The target was a nucleotidyltransferase domain-containing protein from Chloroflexota, possibly a single domain of the full protein. Its binding site was a patch of helices, strands and loops, with hydrophobic side chains flanked by charged ones.

Target sequence: MGVDRVIEEIVAALKGYDPKRVILLGSRARGEEDRYSDIDLVIIKETEERFLDRINSVYEILQPTRAMDVLVYTPEEFEHMRCEGNPFIEKLLQEGMVIYERPSTGGEALAETSGV

The starting design was a 67-residue helical minibinder: PLYRIQRKLVDRTIRIVRERGPLKMSPSRLSLRLRAMVHPAVVSNNLEDSDARIDEAAEEIIAALQQ

The two are predicted to dock like this:
């Protein structure tokens, strides 16, 4: 009920940002009575921005009314941390809820163009 | 070399946190959040092994912890 509304709002707001994947972690797993004091949102996004600038960009898009921990990884950063057994990534994979995933195009390049 | 820079960043961040007084978060929560941020902070800044660059990256991590 409450989480479905939060998910819909997050996904709708982030569509123009064009993330590869959006993962919700934290307060929903503890139930609806949480005050959202530790809502965590993890975004996988191809980007050249510096780490803190990515977080600020998402805050400007979402304009959350409650404290929200947001992290943004590039696909390469995420895969490296996953292969290294990073404990946060392991927690994310075990407990996270994927709320959006970009449709697959069947390859690493955009299929509608030659990639040039 | 990458692990060395990551270790220096972790150590510097912890040092700054201790100097500014205790955070309103448990040591285990701090540790987990640092493990979430150190690698992307090193990579996205193309972090080199210099004290000034490492201090700057540590301040970015501290700013993110306070959000």
């Amino acid at each position: 009920m409450g989480v479905d509304r939060v998910i819909e709002e997050i996904v709708a707001a982030l569509k123009g940002y064009d993330p590869k994947r959006v993962i919700l972690l934290g307060s929903r797993a503890r139930g609806e009575e949480d005050r959202y004091s530790d809502i965590d949102l993890v975004i996988i996004k191809e980007t050249e921005e510096r780490f803190l600038d990515r977080i600020n960009s998402v805050y400007e898009i979402l304009q959350p009314t409650r404290a929200m921990d947001v992290l943004v990884y590039t696909p390469e950063e995420f895969e490296h941390m996953r292969c290294e057994g990073n404990p946060f990534i392991e927690k994310l994979l075990q407990e996270g809820m994927v709320i959006y995933e970009r449709p697959s195009t069947g390859g690493e390049a955009l299929a509608e163009t030659s990639g040039v | 070399p990458l692990y060395r820079i990551q270790r220096k960043l972790v150590d510097r961040t912890i040092r700054i946190v201790r100097e500014r007084g205790p955070l309103k978060m448990s040591p285990s929560r701090l540790s987990l959040r640092l493990r979430a941020m150190v690698h992307p902070a090193v990579v996205s800044n193309n972090l080199e092994d210099s004290d000034a660059r490492i201090d700057e990256a540590a301040e970015e991590i501290i700013a993110a912890l306070q959000q």

The structures and binding outcomes described here came from a prediction model, and none was measured.

On the target, the site included F51, L52, E77, H80, M81, P87, F88 and K91 in helices, L71 and Y73 in strands, and D38, I39, R50 and N86 in loops. The binder met it mostly through helix 2, with help from Y3 in helix 1 and from E56 and E60 in helix 3. Each candidate was made from, and compared with, the parent sequence, meaning the best design up to that point.

Predicted affinity for the target after R33T/V43A was greatly reduced. In helix 2, binder R33 had formed a salt bridge with target D69, and binder V43 had grazed target E77. Neither shorter replacement held a steady contact. Binder L32 also let go of target K91, and binder M37 of target L71. The lost charge pair may have mattered, but the two edits could not be judged separately.

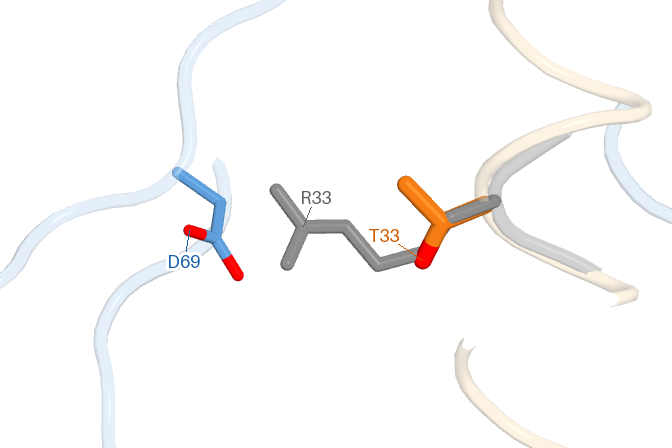
R33T beside target D69, with the old side chain in gray, the new one in orange and target residues in blue. Only one of the repeated predictions is pictured each time, with dashes for its possible hydrogen bonds; some don't hold up in repeat predictions, and the text doesn't count them.

If Y3R/M37F were made, binding would probably be severely compromised. Binder Y3 had donated a hydrogen bond to target E84, while binder M37, in helix 2, had rested against target F51 and L71. The model could not place this candidate reliably, so there were no new contacts to show which edit was at fault.

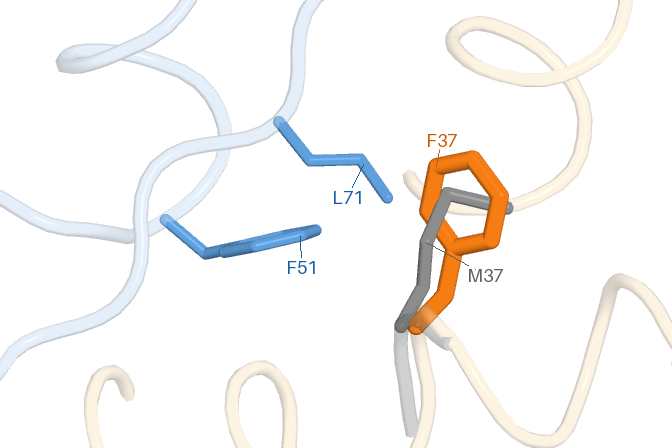
M37F with target F51 and L71.

All told, the M37F variant was predicted to bind much more weakly. The phenylalanine still lay against target F51 and L71. Binder P40 picked up target E77, and binder L32 lost target K91, changes that hardly explained so large a drop. A rigid ring may have fitted less comfortably than flexible methionine. This edit alone could have accounted for the poor result of Y3R/M37F.

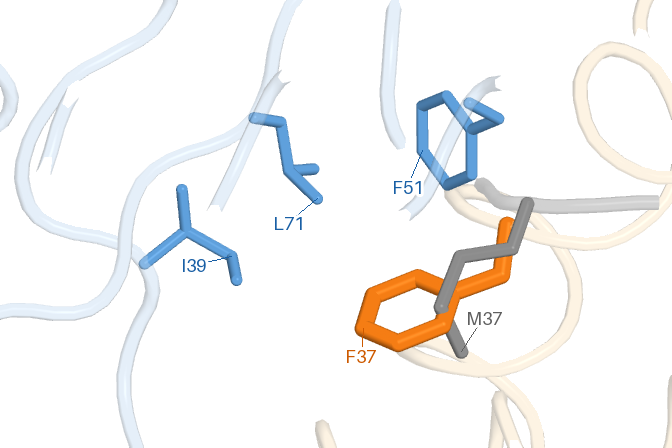
M37F with target I39, F51 and L71.

According to the prediction, R33L/E60K made the binder worse at holding the target. Leucine at binder position 33 gave up the salt bridge to target D69 and leaned on target I39. In helix 3, the charge reversal at position 60 kept the contact with target L52 but exchanged a salt bridge to target R50 for one to target D53.

Nearby, binder S44 left target R50 and the backbone of target F51, bonding to target E77 instead. Binder N45 took up a hydrogen bond to that backbone, and binder A41 reached target L52. The new contacts apparently did not make up for the old ones, though neither edit was isolated.

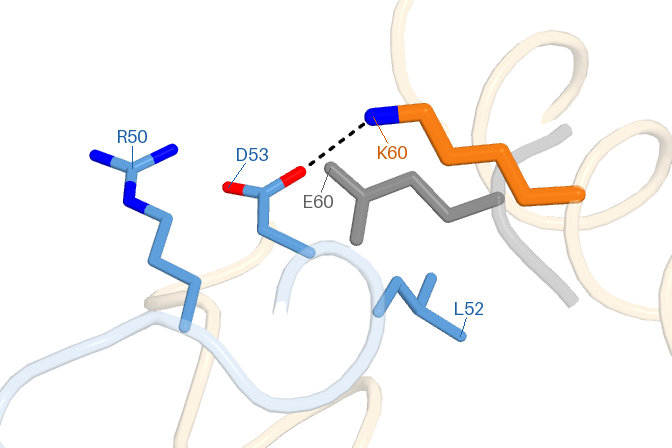
E60K with target R50, L52 and D53.

When A41L/V43A was tried, modelled binding dropped sharply. Both positions lay in helix 2 and had been only lightly engaged, binder A41 with target F51 and binder V43 with target E77. With one side chain enlarged and the other trimmed, no dependable bound arrangement emerged, and the slight original contacts offered little explanation.

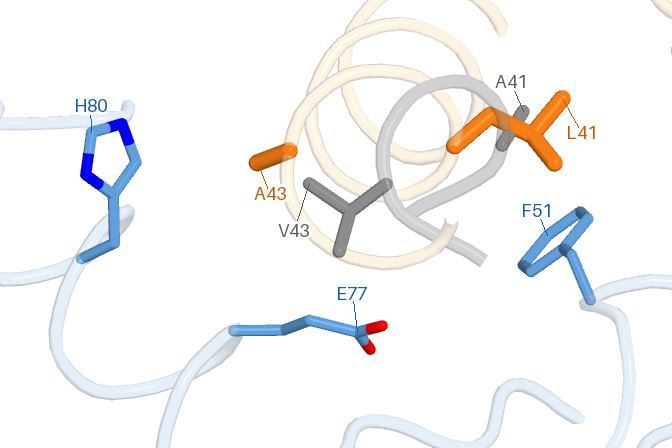
A41L/V43A laid onto the parent's pose, with target F51, E77 and H80.

As a result of I14T/S44A, a great deal of predicted affinity was lost. Binder position 14, in helix 1, had no stable contact with the target before or after. Binder S44, in helix 2, had sat against target R50 and F51 and hydrogen-bonded to the F51 backbone. Alanine, lacking the hydroxyl, kept only the packing against F51, and binder N45 bonded to the backbone instead. Losing the serine's bond was a plausible cause, but a polar threonine at position 14 might also have unsettled the binder's own fold.

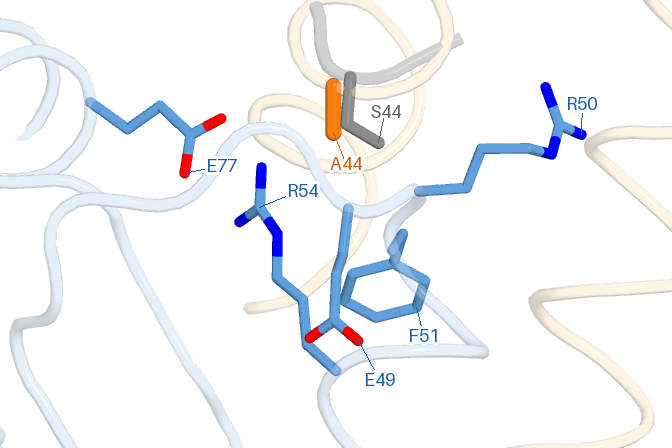
S44A with target E49, R50, F51, R54 and E77.

Computed affinity after A36R/H39R was far lower. Binder A36 had nestled against target F88, with a backbone hydrogen bond to target Y73. About one turn along helix 2, binder H39 had lain across target E77, H80 and M81. The double arginine candidate gave no trustworthy complex. Long, charged side chains were probably hard to house on this closely packed face, although either edit could have been responsible.

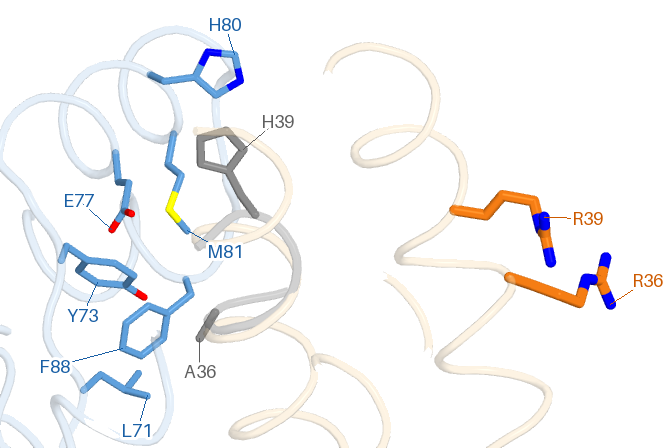
A36R/H39R laid onto the parent's pose, with target L71, Y73, E77, H80, M81 and F88.

With V10I, binding would probably be left about the same. This helix 1 position made no lasting target contact as either valine or isoleucine, consistent with a conservative edit away from the interface. Binder R29 gained a contact with target D38, to no evident benefit, and the edit was not kept.

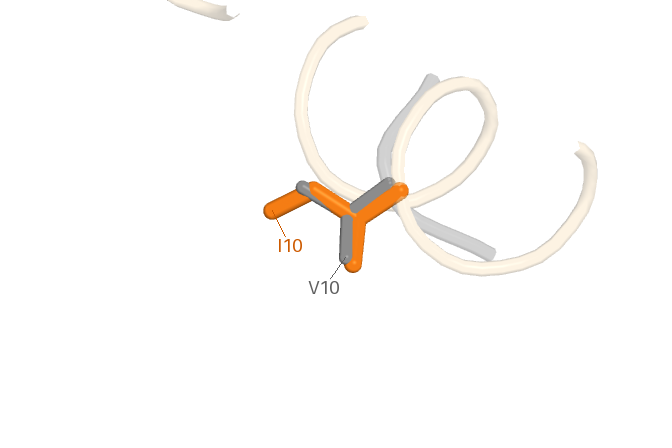
V10I, with no target residue near enough to be drawn.

Overall, the A41L variant was expected to bind more weakly. Leucine turned the faint contact between binder position 41 and target F51 into real packing. However, binder S44 lost its hold on target R50 and F51, including the backbone hydrogen bond, and bonded to target E77 instead. The longer side chain seemed to gain its contact by displacing a neighbor. The drop was milder than with A41L/V43A, suggesting that V43A had added to the damage there.

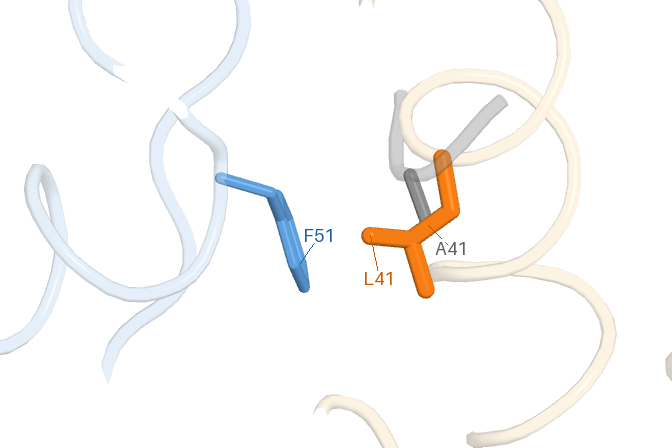
A41L with target F51.

The prediction indicated that Y3L/E56L left the binder much worse at holding the target. Binder Y3 had hydrogen-bonded to target E84, and binder E56 had formed a salt bridge with target R50. Leucine could supply neither interaction. The binder's position on the target became uncertain, and the share owed to each edit was unknown.

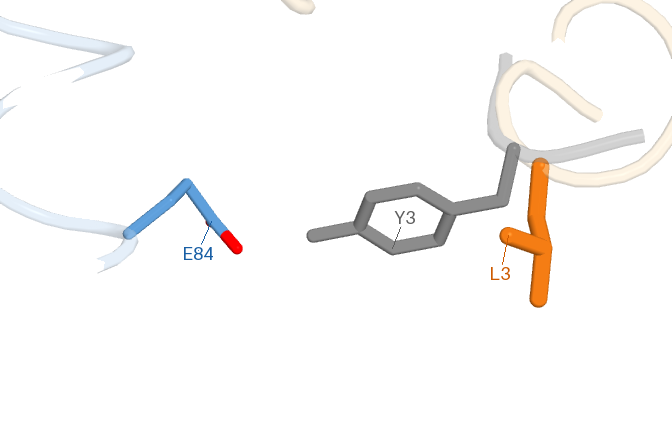
Y3L laid onto the parent's pose, with target E84.

A36L was tried, and binding fell steeply in the model, which found no convincing way to dock the candidate. In the parent sequence, this alanine touched target F88 while its backbone came within hydrogen-bonding distance of target Y73. Such a close approach probably left too little room for a branched leucine, however well its hydrophobic character suited the surroundings.

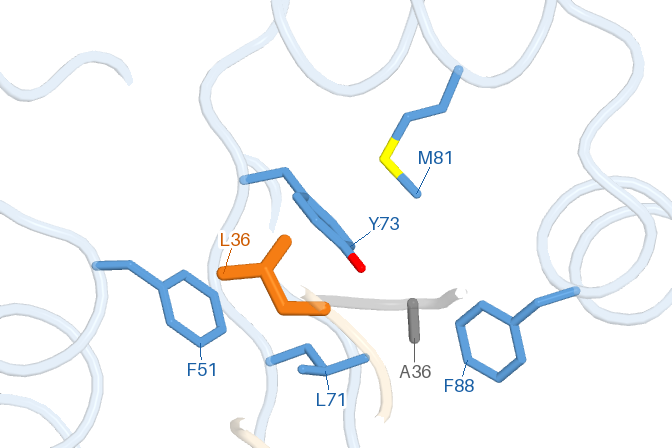
A36L with target F51, L71, Y73, M81 and F88.

As a result of H39Y, predicted affinity was gained. Tyrosine lay against the same target residues as histidine had, E77, H80 and M81, and binder V43 now packed properly against target E77. The larger aromatic ring likely covered this helical surface more fully while keeping a polar tip suited to its partly charged edge. H39Y was carried forward into the parent sequence.

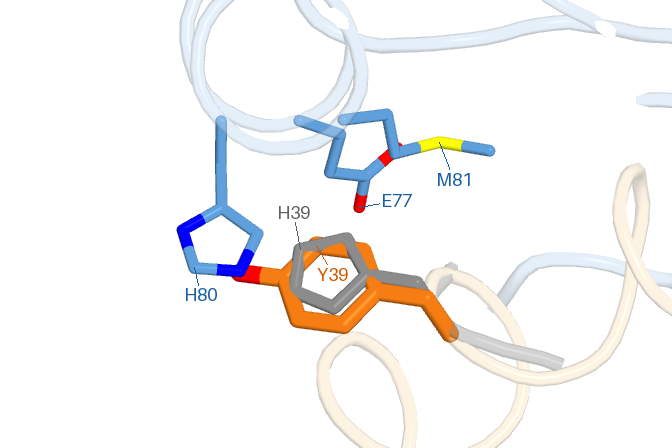
H39Y with target E77, H80 and M81.

Modelled affinity after P40V was much reduced. Binder P40, in helix 2, had been tucked among target F51, Y73 and M81, and with valine the model settled on no reliable placement. Proline's compact ring may have matched this hydrophobic hollow, or its constraint on the backbone may have shaped the helix to fit. Valine, though similar in size, would have reproduced neither.

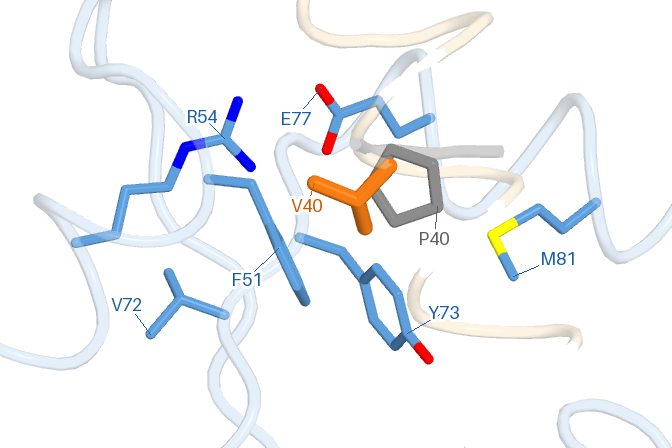
P40V laid onto the parent's pose, with target F51, R54, V72, Y73, E77 and M81.

Were A36Q made, binding would likely be compromised. Glutamine kept the backbone hydrogen bond to target Y73 and the contact with target F88, and extended to target I39 and L71. Meanwhile, binder L32 came away from target P87 and F88, and binder Y3 lost its bond to target E84. Glutamine, slimmer near the backbone than leucine, seemed to find room only by loosening other parts of the interface.

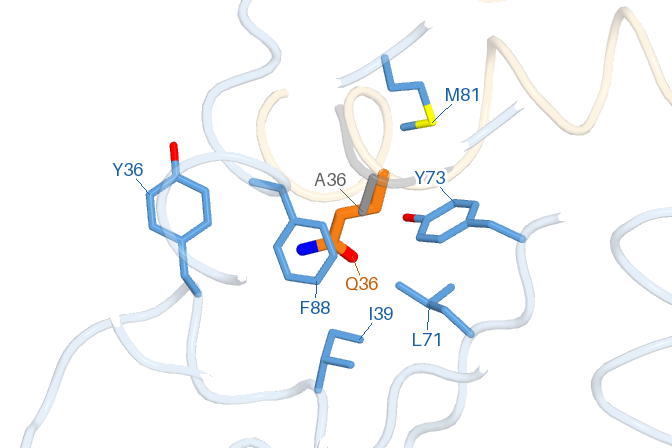
Binder edit A36Q with the target's Y36, I39, L71, Y73, M81 and F88.

On balance, the R33W variant was computed to bind more weakly. Tryptophan packed against target I39 and D69 but could not form arginine's salt bridge with the aspartate. Binder Y3 lost its bond to target E84, and binder L32 slipped off target P87. As with threonine and leucine, an uncharged residue here accompanied a poorer prediction, suggesting that arginine better suited this acidic edge of the site.

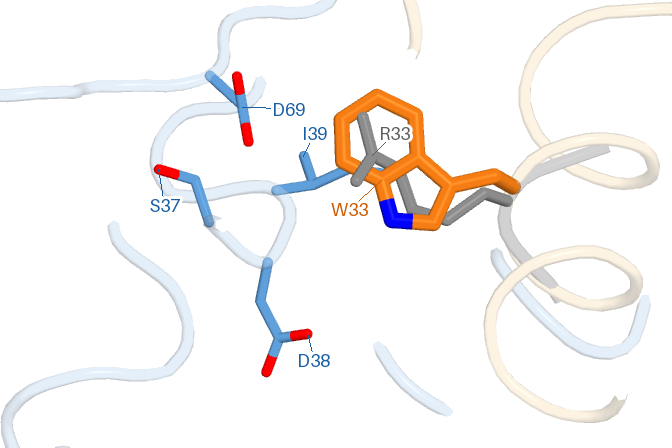
R33W with target S37, D38, I39 and D69.

By the model's account, R35L/A36S made the binder far worse at holding the target, and no credible complex resulted. Binder R35, in helix 2, had rested on target P87 with a backbone hydrogen bond to target N86, while binder A36 had met target Y73 and F88. Even serine's small hydroxyl may have been unwelcome in that tight, hydrophobic spot, but R35L could equally have contributed.

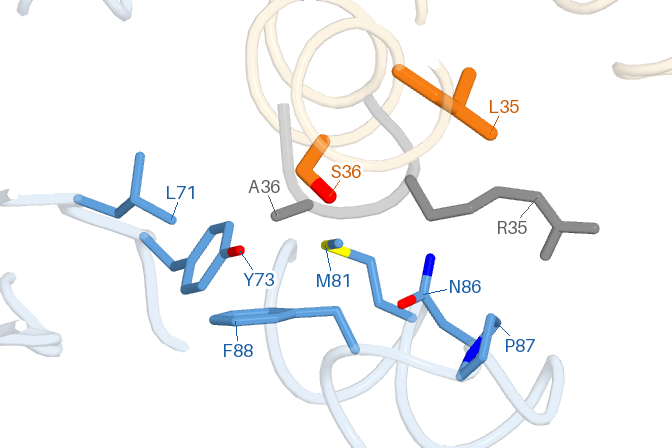
R35L/A36S laid onto the parent's pose, with target L71, Y73, M81, N86, P87 and F88.

When R35Y/A41V was tried, predicted binding rose. Tyrosine at binder position 35 preserved the backbone hydrogen bond to target N86 and the packing on target P87, a natural partner for an aromatic ring. Valine at binder position 41 engaged target F51 and L52, where alanine had only brushed F51. Binder M37 lost target L71, and binder N45 stopped packing on target R50, but binder S44 stayed in place. Valine may have filled the gap without the crowding attributed to leucine. Neither edit could be credited alone, and both were kept.

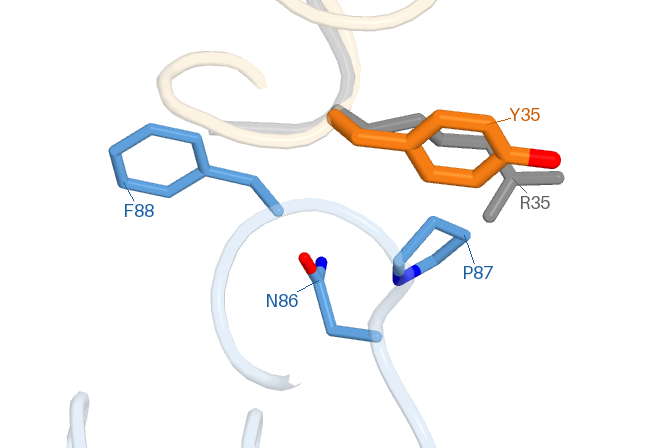
R35Y with target N86, P87 and F88.

The best design overall combined R35Y, H39Y and A41V. It had a confidently modelled interface and was predicted to bind far better than the starting design.

Final sequence: PLYRIQRKLVDRTIRIVRERGPLKMSPSRLSLRLYAMVYPVVVSNNLEDSDARIDEAAEEIIAALQQ

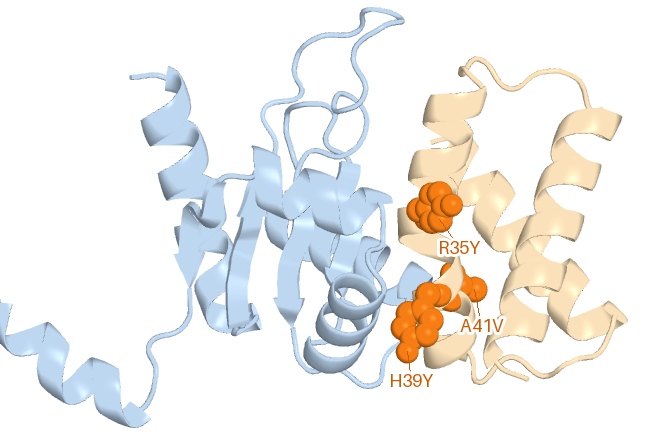
The final complex, with the target in pale blue, the binder in pale orange and side chains that differ from the start as orange spheres.

For this target, the predictions favored a binder whose helix 2 lay close against target F51, Y73, M81, P87 and F88. That meant alanine at binder position 36, proline at 40 and methionine rather than phenylalanine at 37, with binder L32 covering target P87, F88 and K91. Tyrosine at 39, over target E77, H80 and M81, was the only edit shown to improve the prediction by itself. Tyrosine at 35 and valine at 41 were favored as a pair.

Around that core, the predictions supported keeping the binder's polar contacts, with S44 bonded to the backbone of target F51, and N45 and E60 engaging target R50, though none was tested alone. Arginine remained preferred at binder position 33, even though in the final model it packed on target I39 and binder R29 supplied a nearby salt bridge, to target D38. The changes to avoid were enlarging position 36, placing valine at 40, and adding bulk that won a local contact while dislodging binder L32 or S44.